Biochemist: The binder covers a patch of helix, strand and loop on a (2Fe-2S)-binding protein from Burkholderiales.

The target sequence is: MTSHNTFSIFTVHVQPADLQYDVEGDLTLLEAADMSRIELPSSCRNGTCRTCICRLVSGEVDYTVEWPGLSAEEKAEGYVLPCVARPRSNVVIEQPEARAT

The starting minibinder, 94 residues long, is: SPYQLLIAQRKEARNYFKRAMQDPKFSPGQKEIIAKLPRELMRFMLDNWKWFIKEMEKNRGNPKKQKEVAQFYYGKMNKGFQKSKKIIEELAKQ

In silico complex, binder last:
Amino acid sequence: MTSHNTFSIFTVHVQPADLQYDVEGDLTLLEAADMSRIELPSSCRNGTCRTCICRLVSGEVDYTVEWPGLSAEEKAEGYVLPCVARPRSNVVIEQPEARAT
Amino acid sequence: SPYQLLIAQRKEARNYFKRAMQDPKFSPGQKEIIAKLPRELMRFMLDNWKWFIKEMEKNRGNPKKQKEVAQFYYGKMNKGFQKSKKIIEELAKQ
Repeated sequence: MTSHNTFSIFTVHVQPADLQYDVEGDLTLLEAADMSRIELPSSCRNGTCRTCICRLVSGEVDYTVEWPGLSAEEKAEGYVLPCVARPRSNVVIEQPEARAT
Repeated sequence: SPYQLLIAQRKEARNYFKRAMQDPKFSPGQKEIIAKLPRELMRFMLDNWKWFIKEMEKNRGNPKKQKEVAQFYYGKMNKGFQKSKKIIEELAKQ
């Protein structure tokens, strides 16, 4: 696929715990958190169960799947599924259950 | 810790690719090839990370086995990184 032809690293800031990690390549928010030893809620990891859902406070994402388990209303309200979302900018997410492992 | 070593490995690779992308001796076409390498390497690292975490959990309480798992993962990722470095070195000869 050609959507990520340039070298990009985006920073994710996680509130309220004030955790931070980088996303490189075409990794999702969840995948990069795993590799940075930051635990985010997850179960299915394919966008269907919504366990990972949280608020995208600022920034932009795209999705690795055509139909993520979010309604159009939820996307408009700023919800995101980190298991299938890739950052398109630096982002801030709100996930009270996040912790360093 | 084995996690600190693996984090350092990723940072080293990141810095190498960043320097290559900034190097004016590579043409724009060559930089498009170079830009794909860290993406591919990171995906390879992630695919093996799932195995690594499962093996570390399976061997909880067995630090000798956990060290062997970490050494195997590190070595495999290093081979992937060296393969990417070889590609960039060959581009530099053109």

How do they meet?

Structural biologist: Two binder helices lie across a surface where the target's hydrophobic Phe7, Ile9, Leu27 and Met35 mix with its acidic Asp22, Glu24, Asp26 and Glu31. All structures and outcomes here are predictions, with no measurements behind them.

Biochemist: I need a binder at least as good as the start. Does Met42Ile+Trp49Tyr clear that bar?

Structural biologist: No, it is predicted to fall short. On the binder's second helix, Met42 rests against target Glu24, Leu27 and Met35, and Trp49 also covers that methionine. The variant cannot be placed reliably. Both replacements may lack reach, but their effects can't be separated.

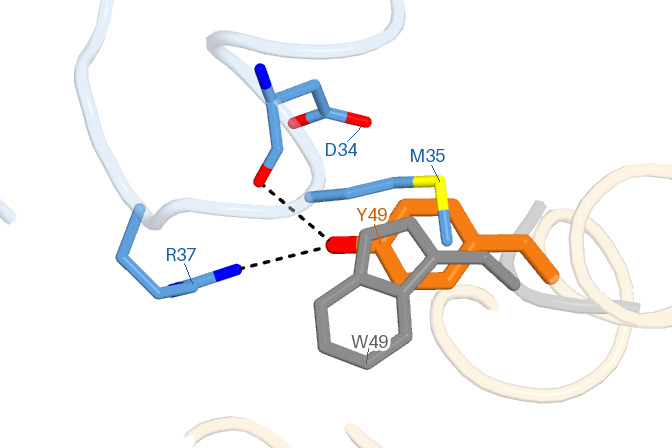
Trp49Tyr near target Asp34, Met35 and Arg37, with the old side chain gray, the new one orange and target residues blue. Dashes in these pictures mark polar contacts in a single prediction; only those that persist from model to model count as bonds in the text.

Biochemist: Is the binder improved by Leu46Ile?

Structural biologist: It appears not; predicted binding worsens sharply. Leu46, on the binder's second helix, nestles against target Leu27, Glu31 and Met35, and isoleucine leaves no dependable binding mode. It is similarly hydrophobic, so shape is the likely problem: it branches closer to the backbone.

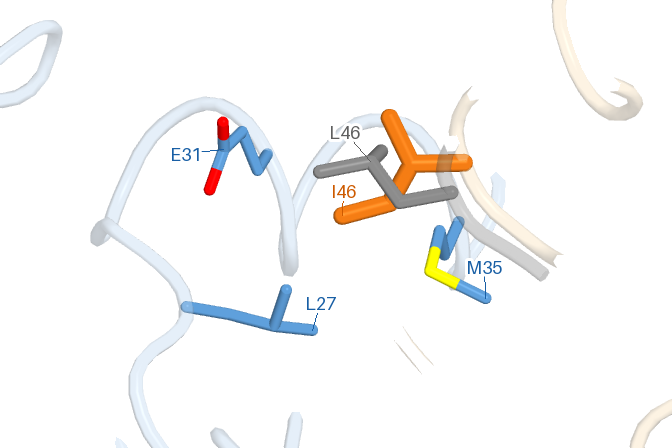
Leu46Ile beside target Leu27, Glu31 and Met35.

Biochemist: What does Arg39Tyr+Leu46Asn do to affinity?

Structural biologist: It reduces predicted affinity. The binder's second-helix Arg39 hydrogen-bonds to the backbone of target His4 and lies against target Gly25 and Asp26. The new contacts are uncertain. A short, polar asparagine may replace leucine's packing poorly, though either substitution could be responsible.

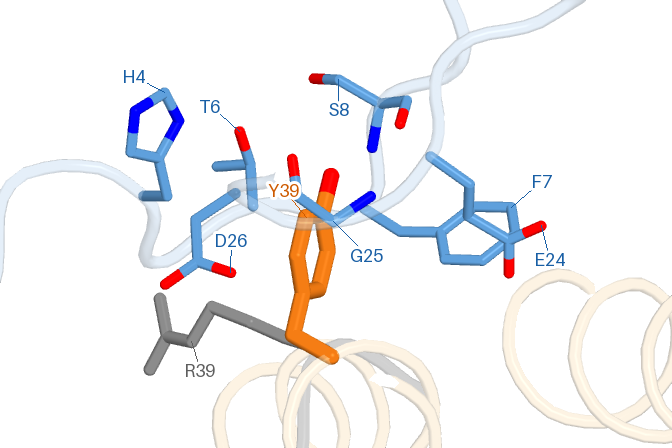
Arg39Tyr, overlaid on the earlier pose, near target His4, Thr6, Gly25 and Asp26.

Biochemist: What's Arg10Ile likely to do to binding?

Structural biologist: Likely diminish it greatly. Arg10, on the binder's first helix, lies against target Met35 and hydrogen-bonds to its backbone. Isoleucine's side chain is shorter and cannot donate that bond, which may be why no convincing complex emerges.

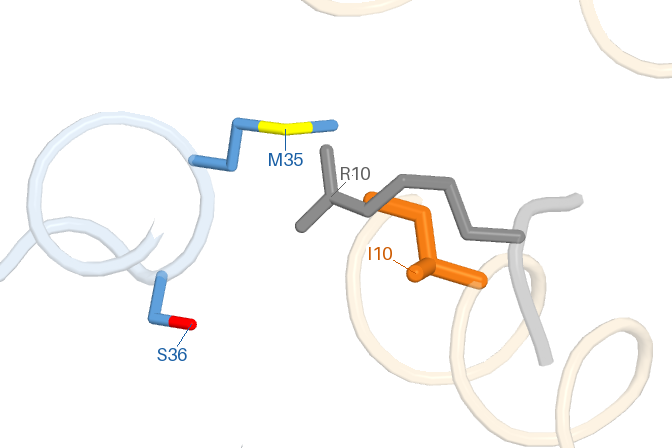
Arg10Ile beside target Met35 and Ser36.

Biochemist: Does Arg10Tyr+Trp49Ile at least match the start?

Structural biologist: No, it is predicted to fall far short. Both original residues touch target Met35, one from each helix. The variant's placement is unresolved, but I suspect that a rigid tyrosine and a smaller isoleucine cannot reproduce that hold.

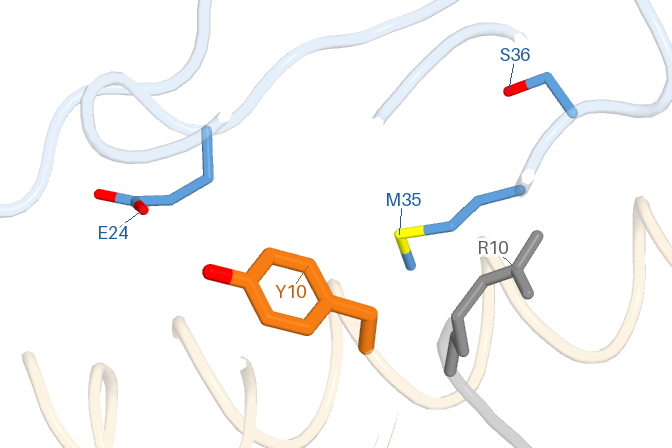
Arg10Tyr near target Glu24, Met35 and Ser36.

Biochemist: Does Arg10Pro+Arg43Pro improve the binder?

Structural biologist: It appears not; modelled binding is much worse. The binder's second-helix Arg43 forms salt bridges with target Asp26 and Glu31 and bonds to that aspartate's backbone. No trustworthy arrangement remains. Proline offers neither arginine's polar contacts and, lacking a backbone amide hydrogen, may distort both helices.

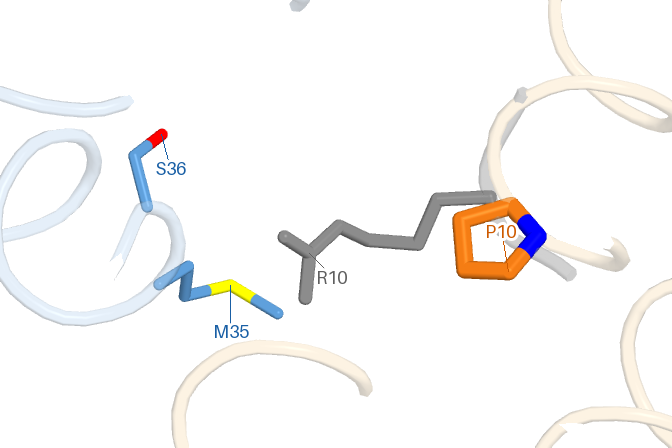
Arg10Pro, overlaid on the earlier pose, beside target Met35 and Ser36.

Biochemist: What does Leu46Tyr do to affinity?

Structural biologist: It raises predicted affinity greatly. Tyrosine keeps leucine's contacts with target Leu27, Glu31 and Met35, extends to target Asp34, and hydrogen-bonds to both that aspartate and target Arg45. The ring seems to preserve the packing while carrying a hydroxyl out to the patch's polar rim. This becomes the best design so far, and the next round builds on it.

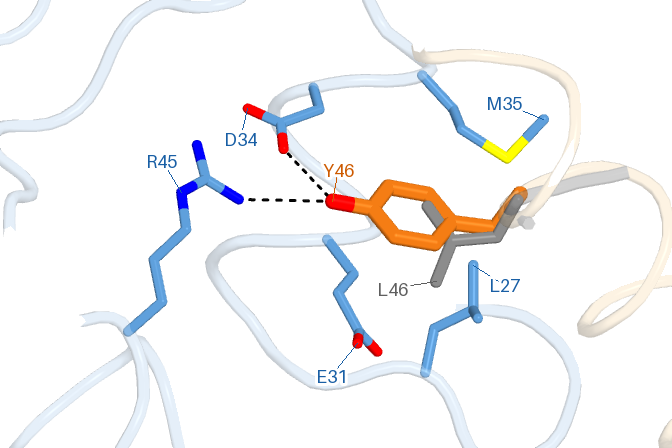
Leu46Tyr among target Leu27, Glu31, Asp34, Met35 and Arg45.

Biochemist: What's Arg14Met likely to do to binding?

Structural biologist: Likely nothing much. On the binder's first helix, Arg14 touches target Ile9 and forms salt bridges with target Asp22 and Glu24. Methionine instead leans on target Phe7 and Glu24, while binder Arg10 picks up a salt bridge to that glutamate. The gains may offset the losses, and the substitution isn't kept.

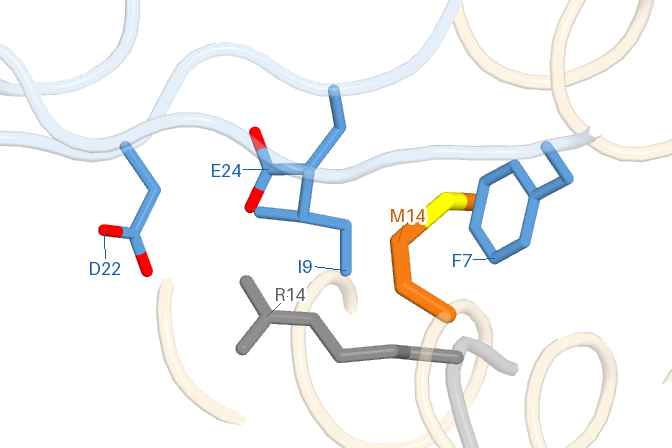
Arg14Met near target Phe7, Ile9, Asp22 and Glu24.

Biochemist: Is Arg10Trp+Tyr46Glu at least as good as the best design so far?

Structural biologist: No, it is predicted to be far weaker. Both original residues contact target Met35, and the variant has no credible placement. Tryptophan may be too bulky for arginine's spot, while glutamate would trade the ring for a negative charge near target Glu31 and Asp34.

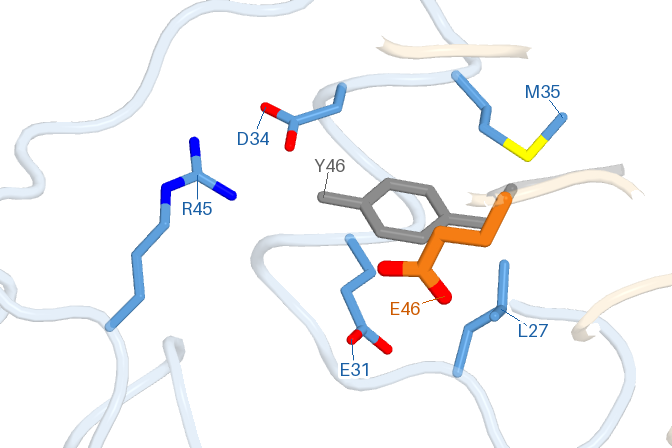
Tyr46Glu, overlaid on the earlier pose, near target Glu31, Asp34, Met35 and Arg45.

Biochemist: Is the binder improved by Arg14Lys?

Structural biologist: It appears not; computed binding worsens. Lysine retains the contact with target Ile9 and the bridge to target Asp22, and adds target Phe7. But the bridge to target Glu24 goes, and binder Met42 leaves target Leu27. Since uncharged methionine is tolerated, positive charge alone doesn't seem to decide this position.

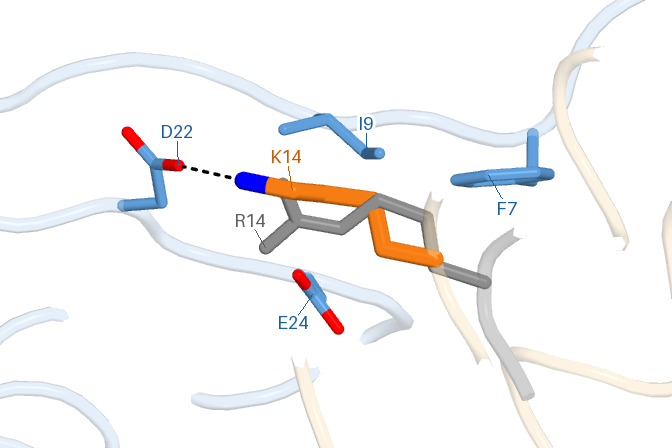
Arg14Lys near target Phe7, Ile9, Asp22 and Glu24.

Biochemist: How does Arg43Val+Tyr46Phe affect affinity?

Structural biologist: It reduces expected affinity severely. Valine cannot make arginine's salt bridge to target Glu31 or its bond to the backbone of target Asp26. Phenylalanine lacks the hydroxyl that engages target Asp34 and Arg45. With both changed and the geometry uncertain, I can't say what the hydroxyl alone is worth.

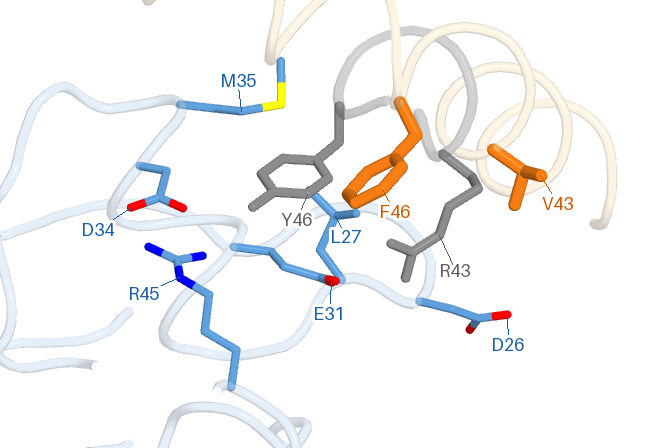
Arg43Val+Tyr46Phe, overlaid on the earlier pose, near target Asp26, Glu31, Asp34 and Arg45.

Biochemist: What's Tyr3Asn likely to do?

Structural biologist: Likely diminish binding a great deal. Tyr3, early in the binder's first helix, rests on target Arg37, whereas asparagine finds no lasting partner. The binder shifts: its Arg10 leaves target Met35 and pairs with target Glu24, and its Arg14 loses the bridge to target Asp22. The ring may help position the whole helix.

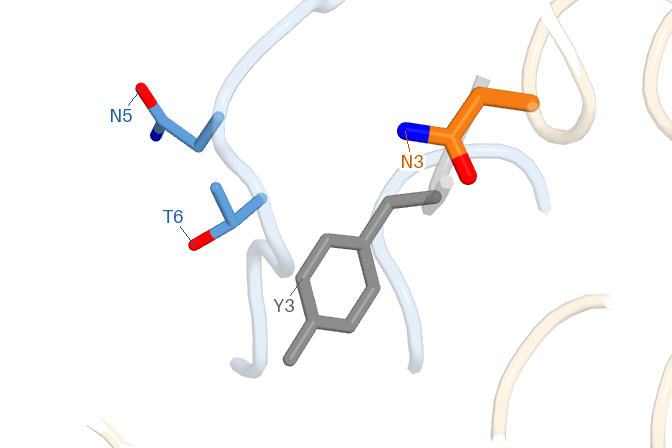
Tyr3Asn, with the old binder overlaid on the new pose, near target Asn5 and Thr6.

Biochemist: Does Phe17Val+Arg43Phe hold its own against the best design so far?

Structural biologist: No, the prediction puts it far behind. The binder's first-helix Phe17 meets target Phe7, and its Arg43 pairs with target Glu31. Where the variant sits is unclear. Valine probably gives up ring-to-ring packing, and phenylalanine offers no charge to the acidic surface.

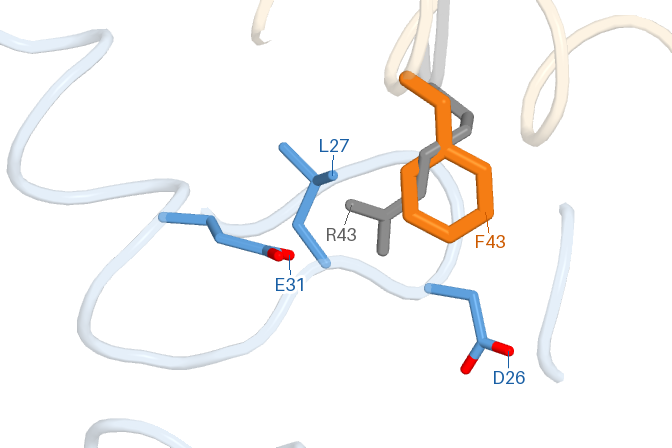
Arg43Phe beside target Asp26, Leu27 and Glu31.

Biochemist: Does Arg14Ala+Ile53Asp improve the binder?

Structural biologist: It appears so; predicted binding strengthens. Alanine gives up arginine's salt bridges but fits against target Phe7, Ile9 and Glu24. Binder Arg10 now lies along target Glu24 and bonds to the backbone of target Asp22, perhaps using the vacated space, and binder Ile7 reaches target Ser36. Some packing is lost, including binder Met42 against target Met35 and binder Lys18 against target Phe7.

Position 53, on the binder's second helix, has no persistent target contact before or after, but an indirect effect is possible, so neither substitution gets sole credit. Both join Leu46Tyr in the best design so far.

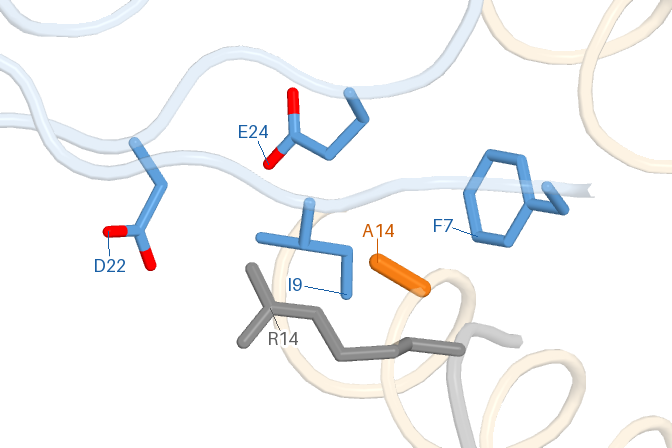
Arg14Ala near target Phe7, Ile9, Asp22 and Glu24.

Biochemist: What does Gly29Glu do to affinity?

Structural biologist: It leaves predicted affinity about the same. Neither residue at this second-helix position consistently touches the target, which probably explains the tolerance. Binder Met21 slips off target Thr6 at no evident cost. The substitution isn't carried forward.

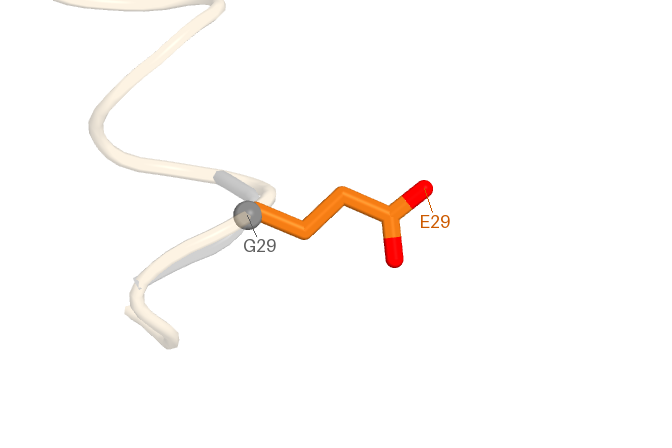
Gly29Glu, with no target residue close enough to draw.

Biochemist: What's Ala14Leu+Lys18Glu likely to do to binding?

Structural biologist: Likely diminish it. Leucine touches the same target residues as alanine, and glutamate, a turn along the helix, keeps lysine's contact with target Ile9 and adds target Phe7. However, binder Arg10 loses its bond to target Asp22 and its packing against target Glu24, and binder Ile7 leaves target Ser36. Crowding by leucine or added negative charge near an acidic surface could each be at fault.

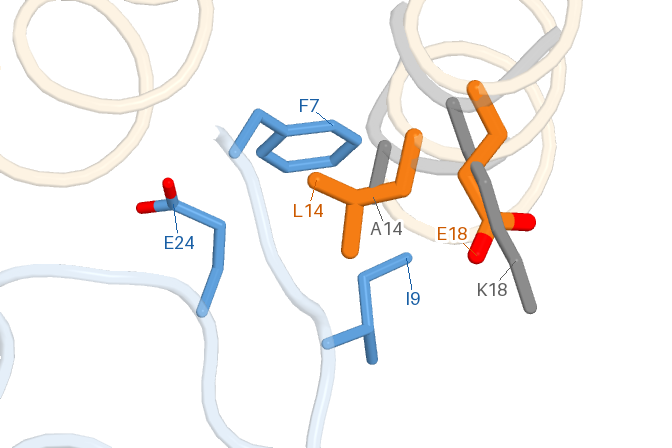
Ala14Leu+Lys18Glu beside target Phe7, Ile9 and Glu24.

Biochemist: Does Arg39Tyr alone meet the bar set by the best design so far?

Structural biologist: Yes, it roughly matches it in the prediction. Tyrosine loses arginine's salt bridge to target Asp26 and its bond to the backbone of target His4, but still bonds to the backbone of target Thr6 and lies against target His4, Gly25 and Asp26. Binder Arg43 takes over the salt bridge, perhaps compensating. This hints that Leu46Asn is the liability in the earlier pairing, although the surrounding sequence differs. The arginine stays.

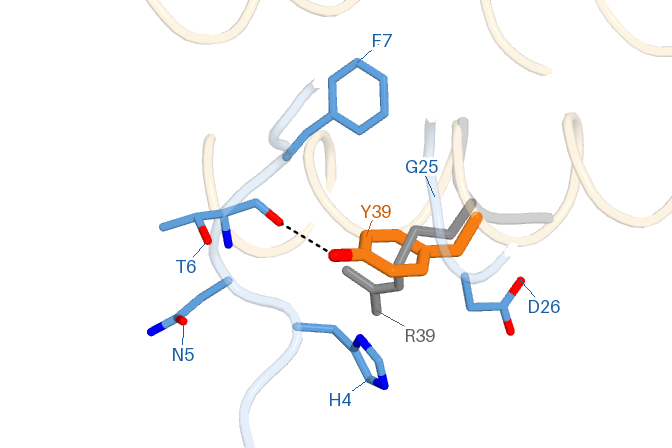
Arg39Tyr near target His4, Thr6, Gly25 and Asp26.

Biochemist: Is the binder improved by Phe17Gln+Arg43Ile?

Structural biologist: It appears not; modelled binding drops steeply. The aromatic partner of target Phe7 turns polar, and the charged partner of target Glu31 turns hydrophobic. Both look mismatched, but no reliable structure emerges and the pair doesn't show which matters more.

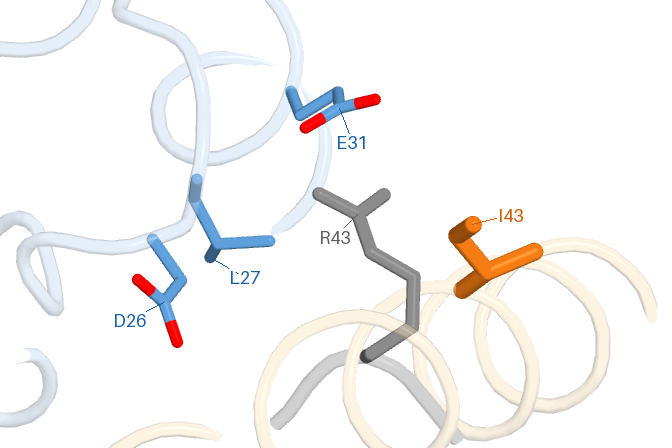
Arg43Ile beside target Asp26, Leu27 and Glu31.

Biochemist: Which design comes out best overall?

Structural biologist: The one carrying Arg14Ala+Leu46Tyr+Ile53Asp. It is predicted to bind far better than the start, with a confidently modelled interface.

Its sequence is: SPYQLLIAQRKEAANYFKRAMQDPKFSPGQKEIIAKLPRELMRFMYDNWKWFDKEMEKNRGNPKKQKEVAQFYYGKMNKGFQKSKKIIEELAKQ

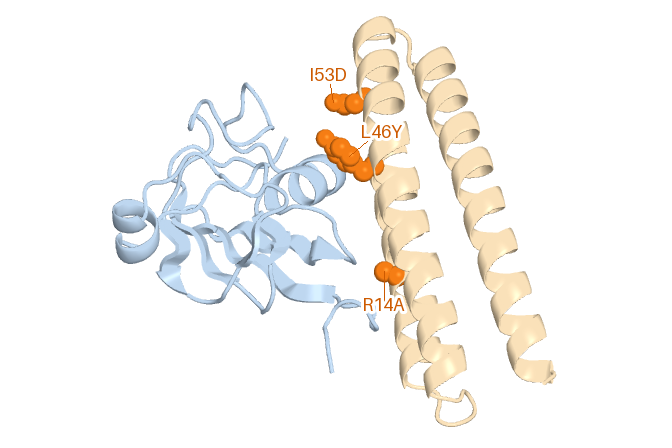
The whole final complex, with the target pale blue, the binder pale orange and the side chains that differ from the start as orange spheres.

Biochemist: So what does this target want from a binder?

Structural biologist: The predictions favor packing around target Met35, with hydrogen bonds at its edges. Single substitutions make the clearest case for three binder residues: Tyr46, whose ring packs while its hydroxyl reaches target Asp34 and Arg45; Arg10, a long donor to the target's backbone; and Tyr3, an aromatic partner for target Arg37.

Paired substitutions suggest, less firmly, keeping the binder's aromatic Phe17 against target Phe7, its positive Arg43 against target Glu31, and its hydrophobic Met42 and Trp49 over target Leu27 and Met35, respectively. Binder position 14 needs no salt bridge and does best as alanine, seen only together with Ile53Asp, while binder position 39 accepts arginine or tyrosine.

On the binder, the predictions argue against isoleucine at 10 or 46, asparagine at 3 and lysine at 14. More tentatively, they disfavor prolines within the contact helices and new negative charge facing the target's acidic residues.